Side-chain replacements in an antibody against a UBP-type zinc finger protein

The target was a UBP-type zinc finger domain-containing protein from Streptosporangiales, and the sequence used may represent one domain of it. The site was largely helical, with small nonpolar side chains and histidines alongside acidic residues, a tryptophan from a strand and an arginine from a loop.

Target sequence: MPVTPRSERCPACQALDATWTRLRVCLNCGWVACSDDSPHQHGRAHYLETDHPVVGALEPGSTWKWCYVHRREV

Starting antibody Fv, heavy and light variable domains: VH: QVQLVQSGAEVKKPGASVKVSCKASGYTFTNYFVHWVRQAPGQGLEWVGWIVPQNGKTFYAQKFRGRVTMTRDTSISTAYMELSRLRSDDTAVYYCARSPQPFWVFRFDYWGRGTLVTVSS VL: QAVLTQPPSVSGAPGQRVTISCTGSSSNIGAGNLVHWYQQLPGTAPKLLIYGNKKRPSGVPDRFSGSKSGTSASLAITGLQAEDEADYYCQSSDVSTDEQVFGGGTQLTVL

Co-folded model of the target and the binder:
């Protein structure tokens, strides 16, 4: 996946002065957003708006991927 | 009914300031961003910046930094844009618009009717 | 100068199909950012026409459609009607400035 994360934080949370539990990166466009176990679930909101279904972990070297359409790790 | 009602037309001299208001109704004001977009006569759309009504945070296009201030009053669901040190090329219609849920989708689903600001000597 | 490039004008006869292009760069459309389209009838505020590259808001007829590929997007209007005569703007986000950017606008004339 040749996508570069656009940030090291959740910009949506930062605009709201909100916190996140974990970060996800959209594997289609590199948008970084908070995880589903975060208060605002910005990663899920990104999926609902863009139809980009797969997110990954932000940590370097991680191969973890999650698909919102399949509702499972992929 | 979502509505954004803007203040009336303004005529200003160069060097003055103008403050335009945008009163929201028909939705929860603090759940959406408010954006300002201007359009000079016969010209295209130009984005000025956004404000988050929930906390007052702002982000301004580089062209306007130092001259624009965006504020809001959540008790009356109203956003404001103030532009200072006006020049003749600031003559434009100034629109407010909201961006909907999810908060970071930068689409403008409802617009005010615009406020004409004319800067002339 | 507009950040996104649109043709200044397009025209078509009633019932025909027209397309309006919107060309960006690697820092906006090419970065995977969404493209939205607005219709501006004379003397009125812009109205959201297409969002998220291809989605239509409620009340927008299905003869309006959008697409995106690479650094470009396109708005298509089929079954062209006189009331479609308006200015059309594309809009996206730019990752280098964190700003919203518009195309220069396209004046559609219905012949």
């Amino acid at each position: 996946m040749p996508v570069t994360p656009r940030s090291e934080r959740c910009p949506a949370c930062q605009a709201l002065d909100a916190t996140w539990t974990r970060l996800r990166v959209c594997l289609n466009c590199g948008w970084v957003a908070c995880s589903d176990d975060s208060p605002h679930q910005h990663g899920r909101a990104h999926y609902l708006e863009t139809d980009h279904p797969v997110v990954g972990a932000l940590e370097p070297g991680s191969t973890w991927k999650w698909c919102y359409v399949h509702r499972r790790e992929v | 009914q979502v509505q954004l009602v803007q203040s009336g037309a303004e005529v200003k001299k160069p060097g003055a300031s103008v403050k335009v208001s945008c009163k929201a109704s028909g939705y929860t004001f603090t759940n959406y961003f408010v954006h300002w977009v201007r359009q000079a006569p016969g010209q295209g759309l130009e984005w000025v910046g956004w404000i988050v009504p929930q906390n007052g945070k702002t982000f301004y296009a580089q062209k306007f930094r130092g001259r624009v201030t965006m504020t809001r009053d959540t008790s009356i669901s109203t956003a404001y844009m103030e532009l200072s040190r006006l020049r003749s090329d600031d003559t434009a219609v100034y629109y407010c618009a909201r961006s909907p849920q999810p908060f970071w989708v930068f689409r403008f689903d409802y617009w005010g009717r615009g406020t004409l600001v004319t800067v002339s000597s | 100068q507009a950040v996104l490039t649109q043709p200044p004008s397009v025209s078509g006869a009633p019932g025909q199909r027209v397309t309006i292009s919107c060309t960006g760069s690697s820092s906006n459309i090419g970065a995977g950012n969404l493209v939205h389209w607005y219709q501006q009838l004379p003397g009125t505020a812009p109205k959201l026409l297409i969002y998220g590259n291809k989605k239509r808001p409620s009340g927008v007829p299905d003869r309006f459609s959008g697409s995106k590929s690479g650094t470009s997007a396109s708005l298509a209007i089929t079954g062209l009607q006189a009331e479609d005569e308006a200015d059309y703007y594309c809009q996206s986000s730019d990752v280098s400035t964190d700003e919203q950017v518009f195309g220069g606008g396209t004046q559609l004339t219905v012949l």

All structures and binding effects described here were predicted by computation rather than measured at the bench. Numbering runs sequentially along each chain and follows no antibody scheme. Antibody residues are marked heavy or light, and all others belong to the target. Each mutant was made from, and compared with, the best design so far, called the template.

The first mutant changed light Leu34 to Val, in CDR-L1, and was predicted to improve binding. Both side chains rested against Thr50 in a target helix. The shorter, beta-branched valine may have fitted there more neatly, although the contacts alone did not explain the gain. This mutant became the template.

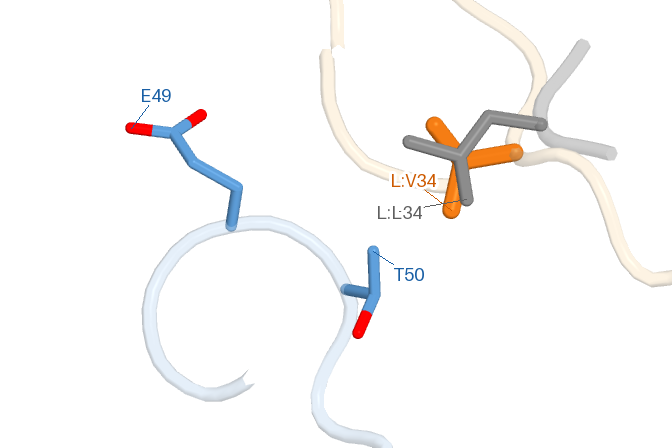
Light Leu34 to Val beside target Glu49 and Thr50, with the old side chain in gray, the new one in orange and target residues in blue. The close-ups each come from a single predicted structure, whose polar contacts are dashed; the text goes by what most predictions agree on, which may be fewer bonds.

Replacing light Lys54 with Arg, in CDR-L2, was expected to leave affinity about the same. Lysine only grazed target Asp51, whereas arginine formed a salt bridge with it, and heavy Arg107 gained packing against Glu49. A new ion pair may do little more than repay the cost of shedding water. The template kept lysine.

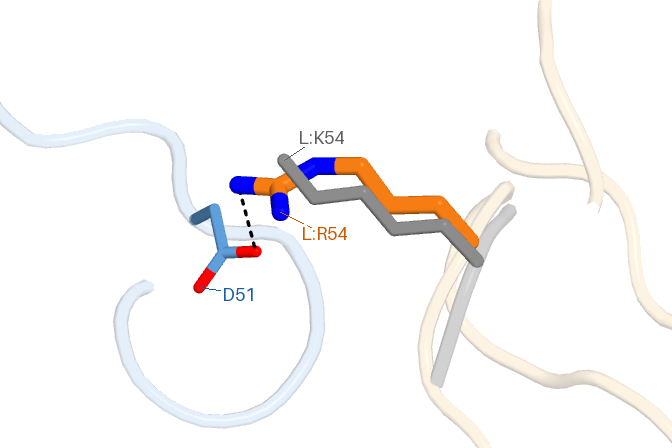
Light Lys54 to Arg beside target Asp51.

In CDR-H3, heavy Pro102 to Tyr was computed to be favorable. In the template, proline had only brushed target Ala12 and His42. Tyrosine lay against Ala45 and Glu49 and hydrogen-bonded to Glu49, while neighboring heavy Phe103 gained contact with His46 and Thr50. The loop apparently sat more fully along this helix. The replacement was carried forward, joining light Val34 in the template.

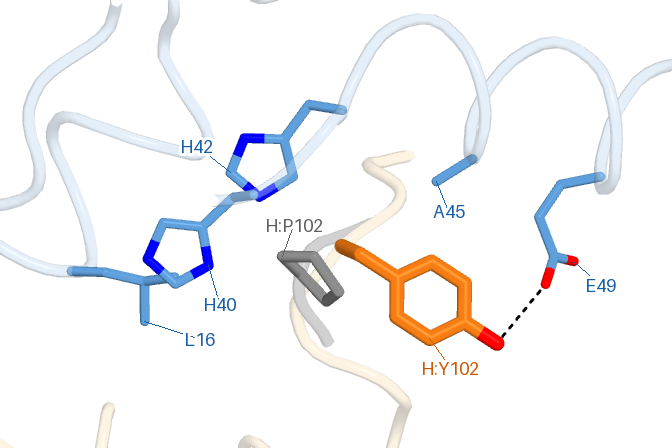
Heavy Pro102 to Tyr with target Leu16, His40, His42, Ala45 and Glu49.

Further along that loop, heavy Trp104 to Pro was predicted to be tolerated. Tryptophan had covered target Pro11, Ala12, Ala15 and Trp31, of which proline retained only Trp31. Heavy Phe103 left His46 and Glu49 for Ala12, Ala15 and Trp31, perhaps standing in for the missing ring, and heavy Tyr102 lost its hydrogen bond. The template was unchanged.

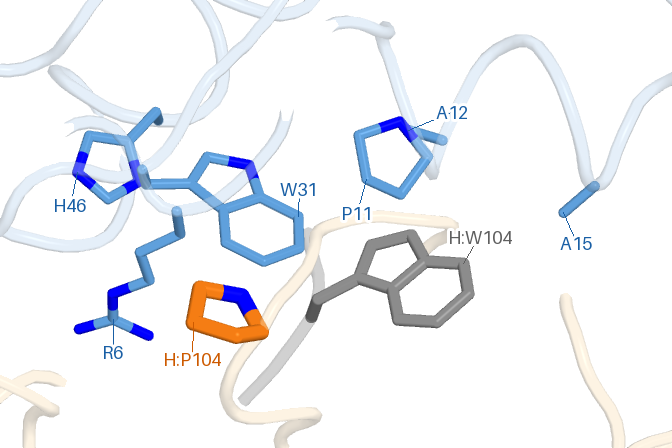
Heavy Trp104 to Pro among target Arg6, Pro11, Ala12, Ala15, Trp31 and His46.

Light Lys54 to Arg was tried again, now alongside heavy Tyr102, and was computed to be neutral. A glancing contact with target Asp51 once more became a salt bridge. Heavy Trp104 picked up Arg6 and His46 as heavy Phe103 released His46. With no net benefit, lysine stayed.

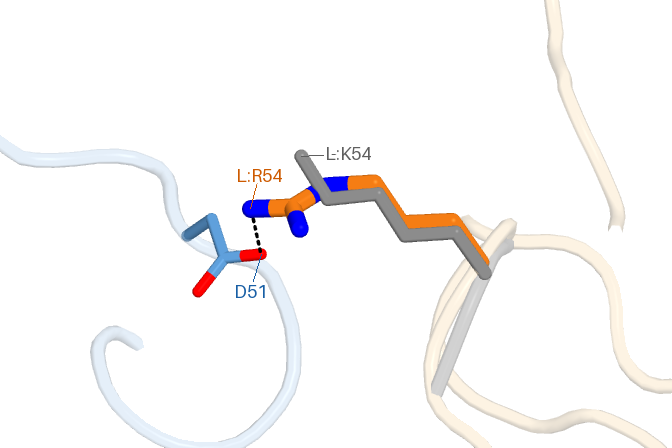
Light Lys54 to Arg near target Asp51.

Little change in affinity was expected from heavy Phe103 to Val. The ring had spanned target His46, Glu49 and Thr50, while valine met Ala45 and Glu49, and heavy Val105 also settled against Glu49. The redistributed packing may have offset what was lost. Phenylalanine was retained.

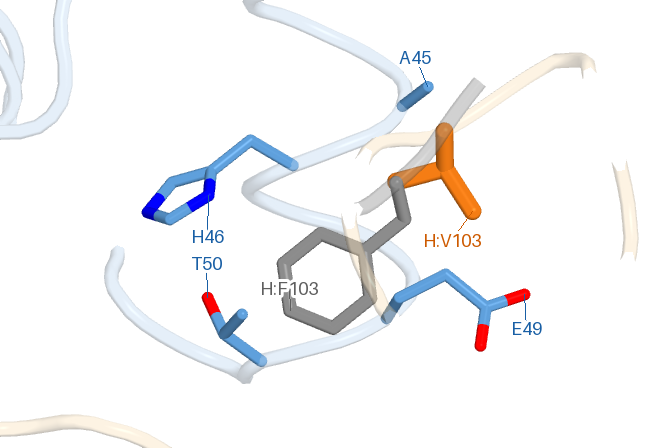
Heavy Phe103 to Val with target Ala45, His46, Glu49 and Thr50.

Heavy Gln101 to Leu, also in CDR-H3, was predicted to impair binding. Either residue touched target Leu16, but in the mutant heavy Tyr102 lost its packing and hydrogen bond with Glu49, and heavy Phe103 lost His46. Although heavy Val105 gained contact with Glu49, the nonpolar replacement seemed to unsettle the loop, and it was not kept.

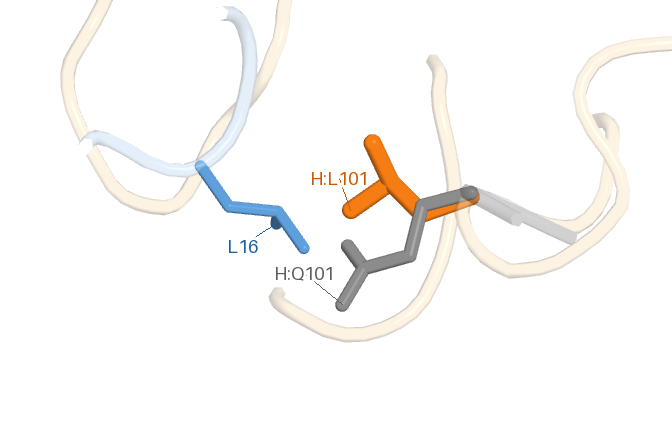
Heavy Gln101 to Leu beside target Leu16.

Back in CDR-L1, light Asn33 to Tyr was expected to reduce affinity. Asparagine had hydrogen-bonded to target Arg6, which tyrosine scarcely touched. A short amide is a good acceptor for arginine, and the bulky ring probably could not put its hydroxyl in the same place. Asparagine stayed.

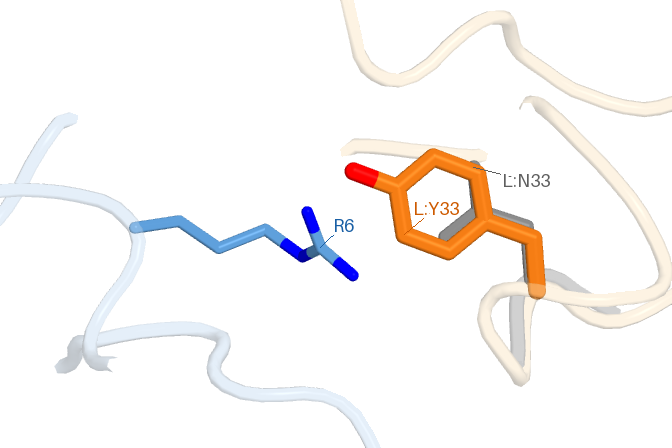
Light Asn33 to Tyr beside target Arg6.

Changing light Val34 to Ala was computed to be strongly unfavorable. Valine's packing against target Thr50 disappeared, and alanine found no lasting partner. Heavy Phe103 also lost His46 and Thr50, and heavy Tyr102 lost its bond to Glu49. A lone methyl group was presumably too small for this space, and the mutant was set aside.

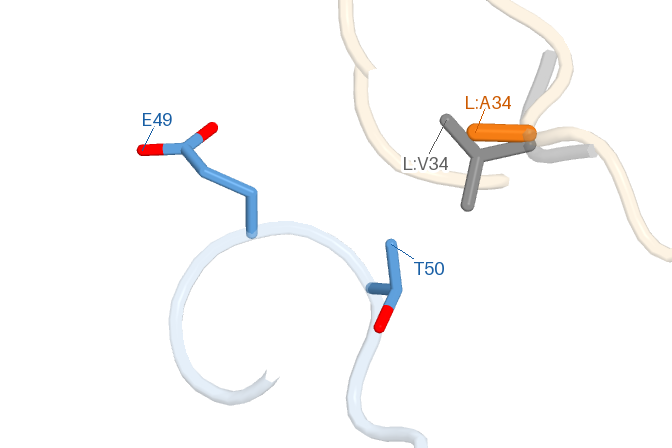
Light Val34 to Ala with target Glu49 and Thr50.

The mutant carrying heavy Tyr102 to Trp was predicted to be damaging. Tyrosine had engaged target Ala45 and Glu49, but tryptophan held no consistent contact, suggesting that its larger ring fitted poorly along the helix. New contacts from heavy Trp104 to Arg6, Cys29 and His46 did not make up the difference, so tyrosine remained.

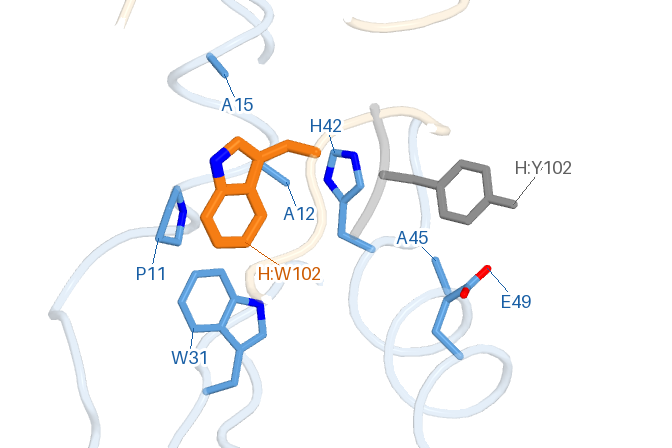
Heavy Tyr102 to Trp with target Pro11, Ala12, Ala15, Trp31, His42, Ala45 and Glu49.

Light Val34 to Pro was expected to reduce affinity sharply. The contact with target Thr50 vanished and proline made no steady substitute, although heavy Trp104 gained Arg6. Proline is close to valine in size, but its side chain curls back onto the backbone, which may have limited its reach or altered the loop. The template kept valine.

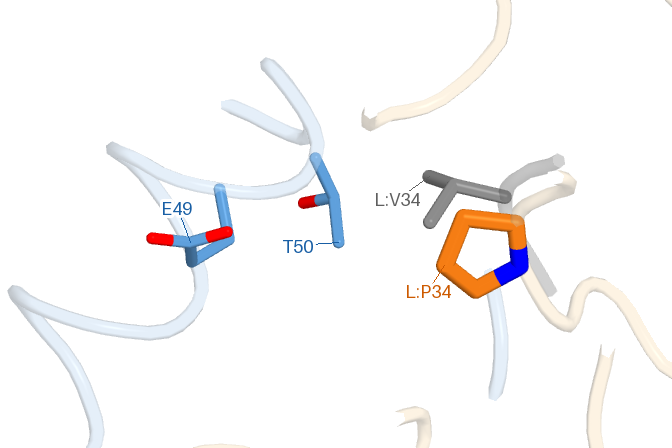
Light Val34 to Pro with target Glu49 and Thr50.

Heavy Trp104 to Leu was computed to be roughly neutral. Leucine held target Trp31 but gave up Pro11, Ala12 and Ala15. Heavy Tyr102 lost its hydrogen bond and heavy Phe103 lost His46 and Thr50, while heavy Arg107 gained packing against Glu49. The contacts did not explain why these losses cost so little. Tryptophan stayed in the template.

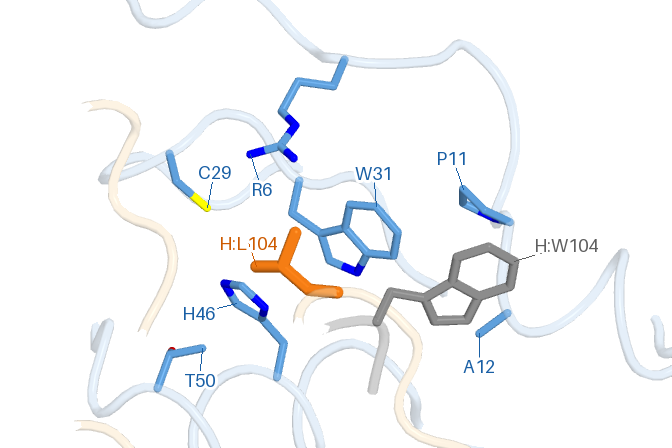
Heavy Trp104 to Leu among target Arg6, Pro11, Ala12, Cys29, Trp31, His46 and Thr50.

In CDR-H2, heavy Asn55 to Gln was predicted to impair binding severely. Asparagine had hydrogen-bonded to the backbone of target Ala15 and to Asp17, whereas glutamine merely leaned on Asp17. Heavy Gln54 lost its hydrogen bond to the Leu16 backbone, heavy Gln101 its packing against Leu16, and heavy Tyr102 its bond to Glu49. One extra methylene probably put the amide out of register and disturbed the wider fit. The replacement was dropped.

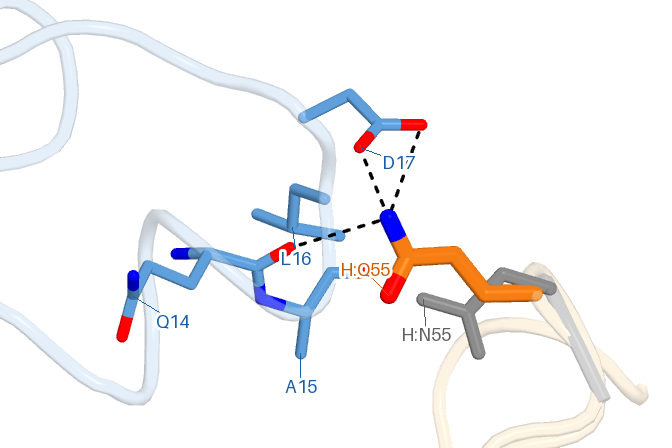
Heavy Asn55 to Gln with target Gln14, Ala15, Leu16 and Asp17, the old binder laid onto the new pose.

For light Lys55 to Tyr, in CDR-L2, the effect was computed to be highly unfavorable. Lysine had hydrogen-bonded to the backbones of target Leu48 and Glu49 and formed a salt bridge with Asp51. The mutant could not be placed reliably on the target, so its contacts were unknown. An uncharged ring was unlikely to satisfy both backbone carbonyls and a carboxylate as an ammonium group could. Lysine was retained.

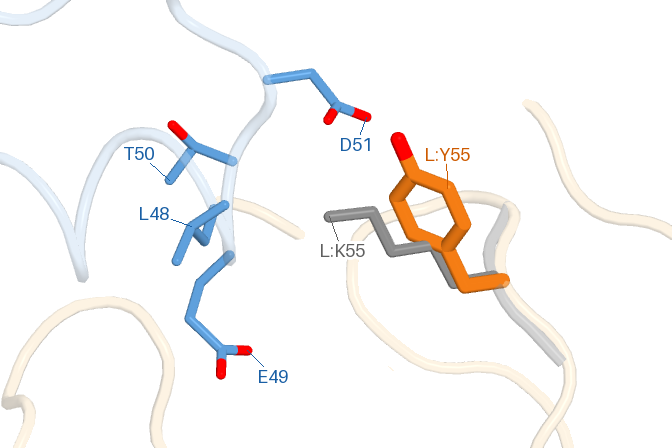
Light Lys55 to Tyr with target Leu48, Glu49, Thr50 and Asp51, the mutant laid onto the template's pose.

Heavy Tyr102 to Arg was predicted to be tolerated. Arginine kept tyrosine's contact with target Ala45, though not those with Glu49. Heavy Phe103 traded His46 and Thr50 for Ala45, and heavy Val105 reached Glu49. Packing against Ala45 may therefore have mattered more here than the hydrogen bond. The template was left as it was.

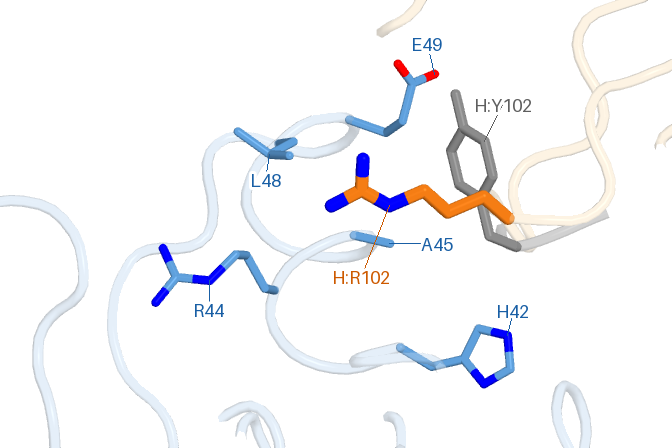
Heavy Tyr102 to Arg with target His42, Arg44, Ala45, Leu48 and Glu49.

Changing heavy Gln101 to Phe was expected to reduce affinity greatly. Phenylalanine lost glutamine's contact with target Leu16 and found no stable alternative. Heavy Tyr102 lost its hydrogen bond and heavy Phe103 left His46 and Thr50, which heavy Trp104 took up along with Cys29. As with leucine, a nonpolar side chain here appeared to rearrange CDR-H3. Glutamine stayed.

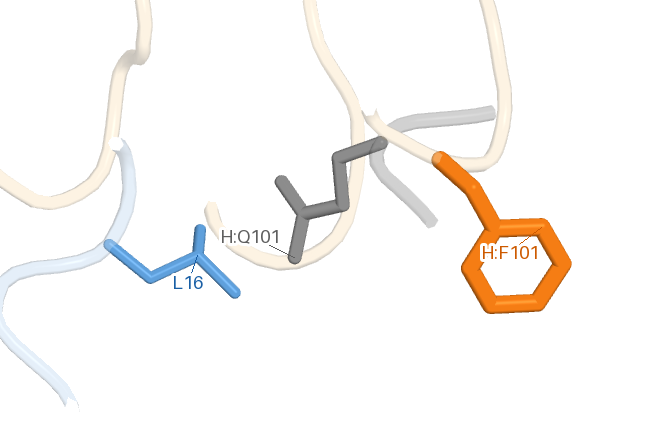
Heavy Gln101 to Phe beside target Leu16.

Heavy Lys57 to Ile, in CDR-H2, was predicted to be very damaging. Lysine had hydrogen-bonded to the backbone of target Gln14, lain across Ala15 and formed a salt bridge with Asp17. No trustworthy bound arrangement emerged for the mutant, plausibly because isoleucine's side chain offered neither charge nor a hydrogen-bond donor. It was not carried forward.

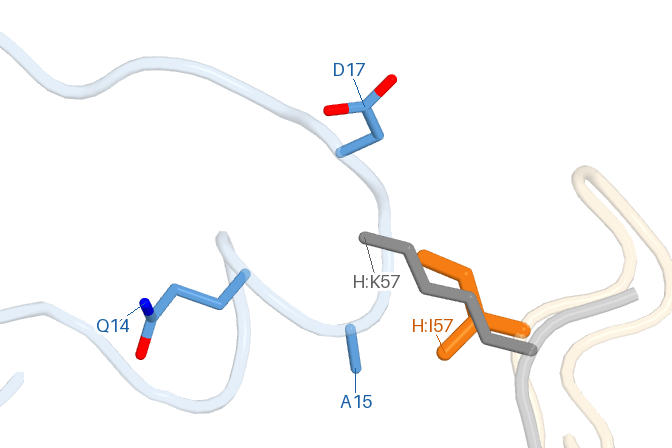
Heavy Lys57 to Ile with target Gln14, Ala15 and Asp17, the mutant laid onto the template's pose.

The best design overall combined light Leu34 to Val with heavy Pro102 to Tyr. It was predicted to bind far better than the starting antibody, and its interface was modelled with moderate confidence.

Final sequence: VH: QVQLVQSGAEVKKPGASVKVSCKASGYTFTNYFVHWVRQAPGQGLEWVGWIVPQNGKTFYAQKFRGRVTMTRDTSISTAYMELSRLRSDDTAVYYCARSPQYFWVFRFDYWGRGTLVTVSS VL: QAVLTQPPSVSGAPGQRVTISCTGSSSNIGAGNVVHWYQQLPGTAPKLLIYGNKKRPSGVPDRFSGSKSGTSASLAITGLQAEDEADYYCQSSDVSTDEQVFGGGTQLTVL

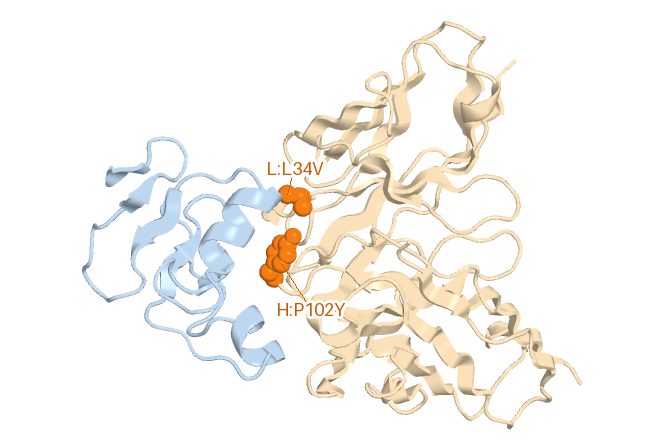
The final complex, with the target in pale blue, the antibody in pale orange and the side chains that differ from the start as orange spheres.

Taken together, the predictions favored lysines where they could reach both an acidic side chain and the target backbone: heavy Lys57 at Asp17 and light Lys55 at Asp51. An extra salt bridge from light 54 added no clear benefit. They also favored short amides, with heavy Asn55 at Ala15 and Asp17 and light Asn33 at Arg6, and glutamine at heavy 101 beside Leu16. Along the helix bearing Ala45 and Thr50, they preferred valine at light 34 and tyrosine at heavy 102, where arginine did about as well. Heavy 103 and 104 each accepted smaller nonpolar side chains.

The predictions argued against exchanging the anchoring lysines or amides for aromatic or nonpolar residues, lengthening heavy Asn55, placing tryptophan at heavy 102, or putting alanine or proline at light 34.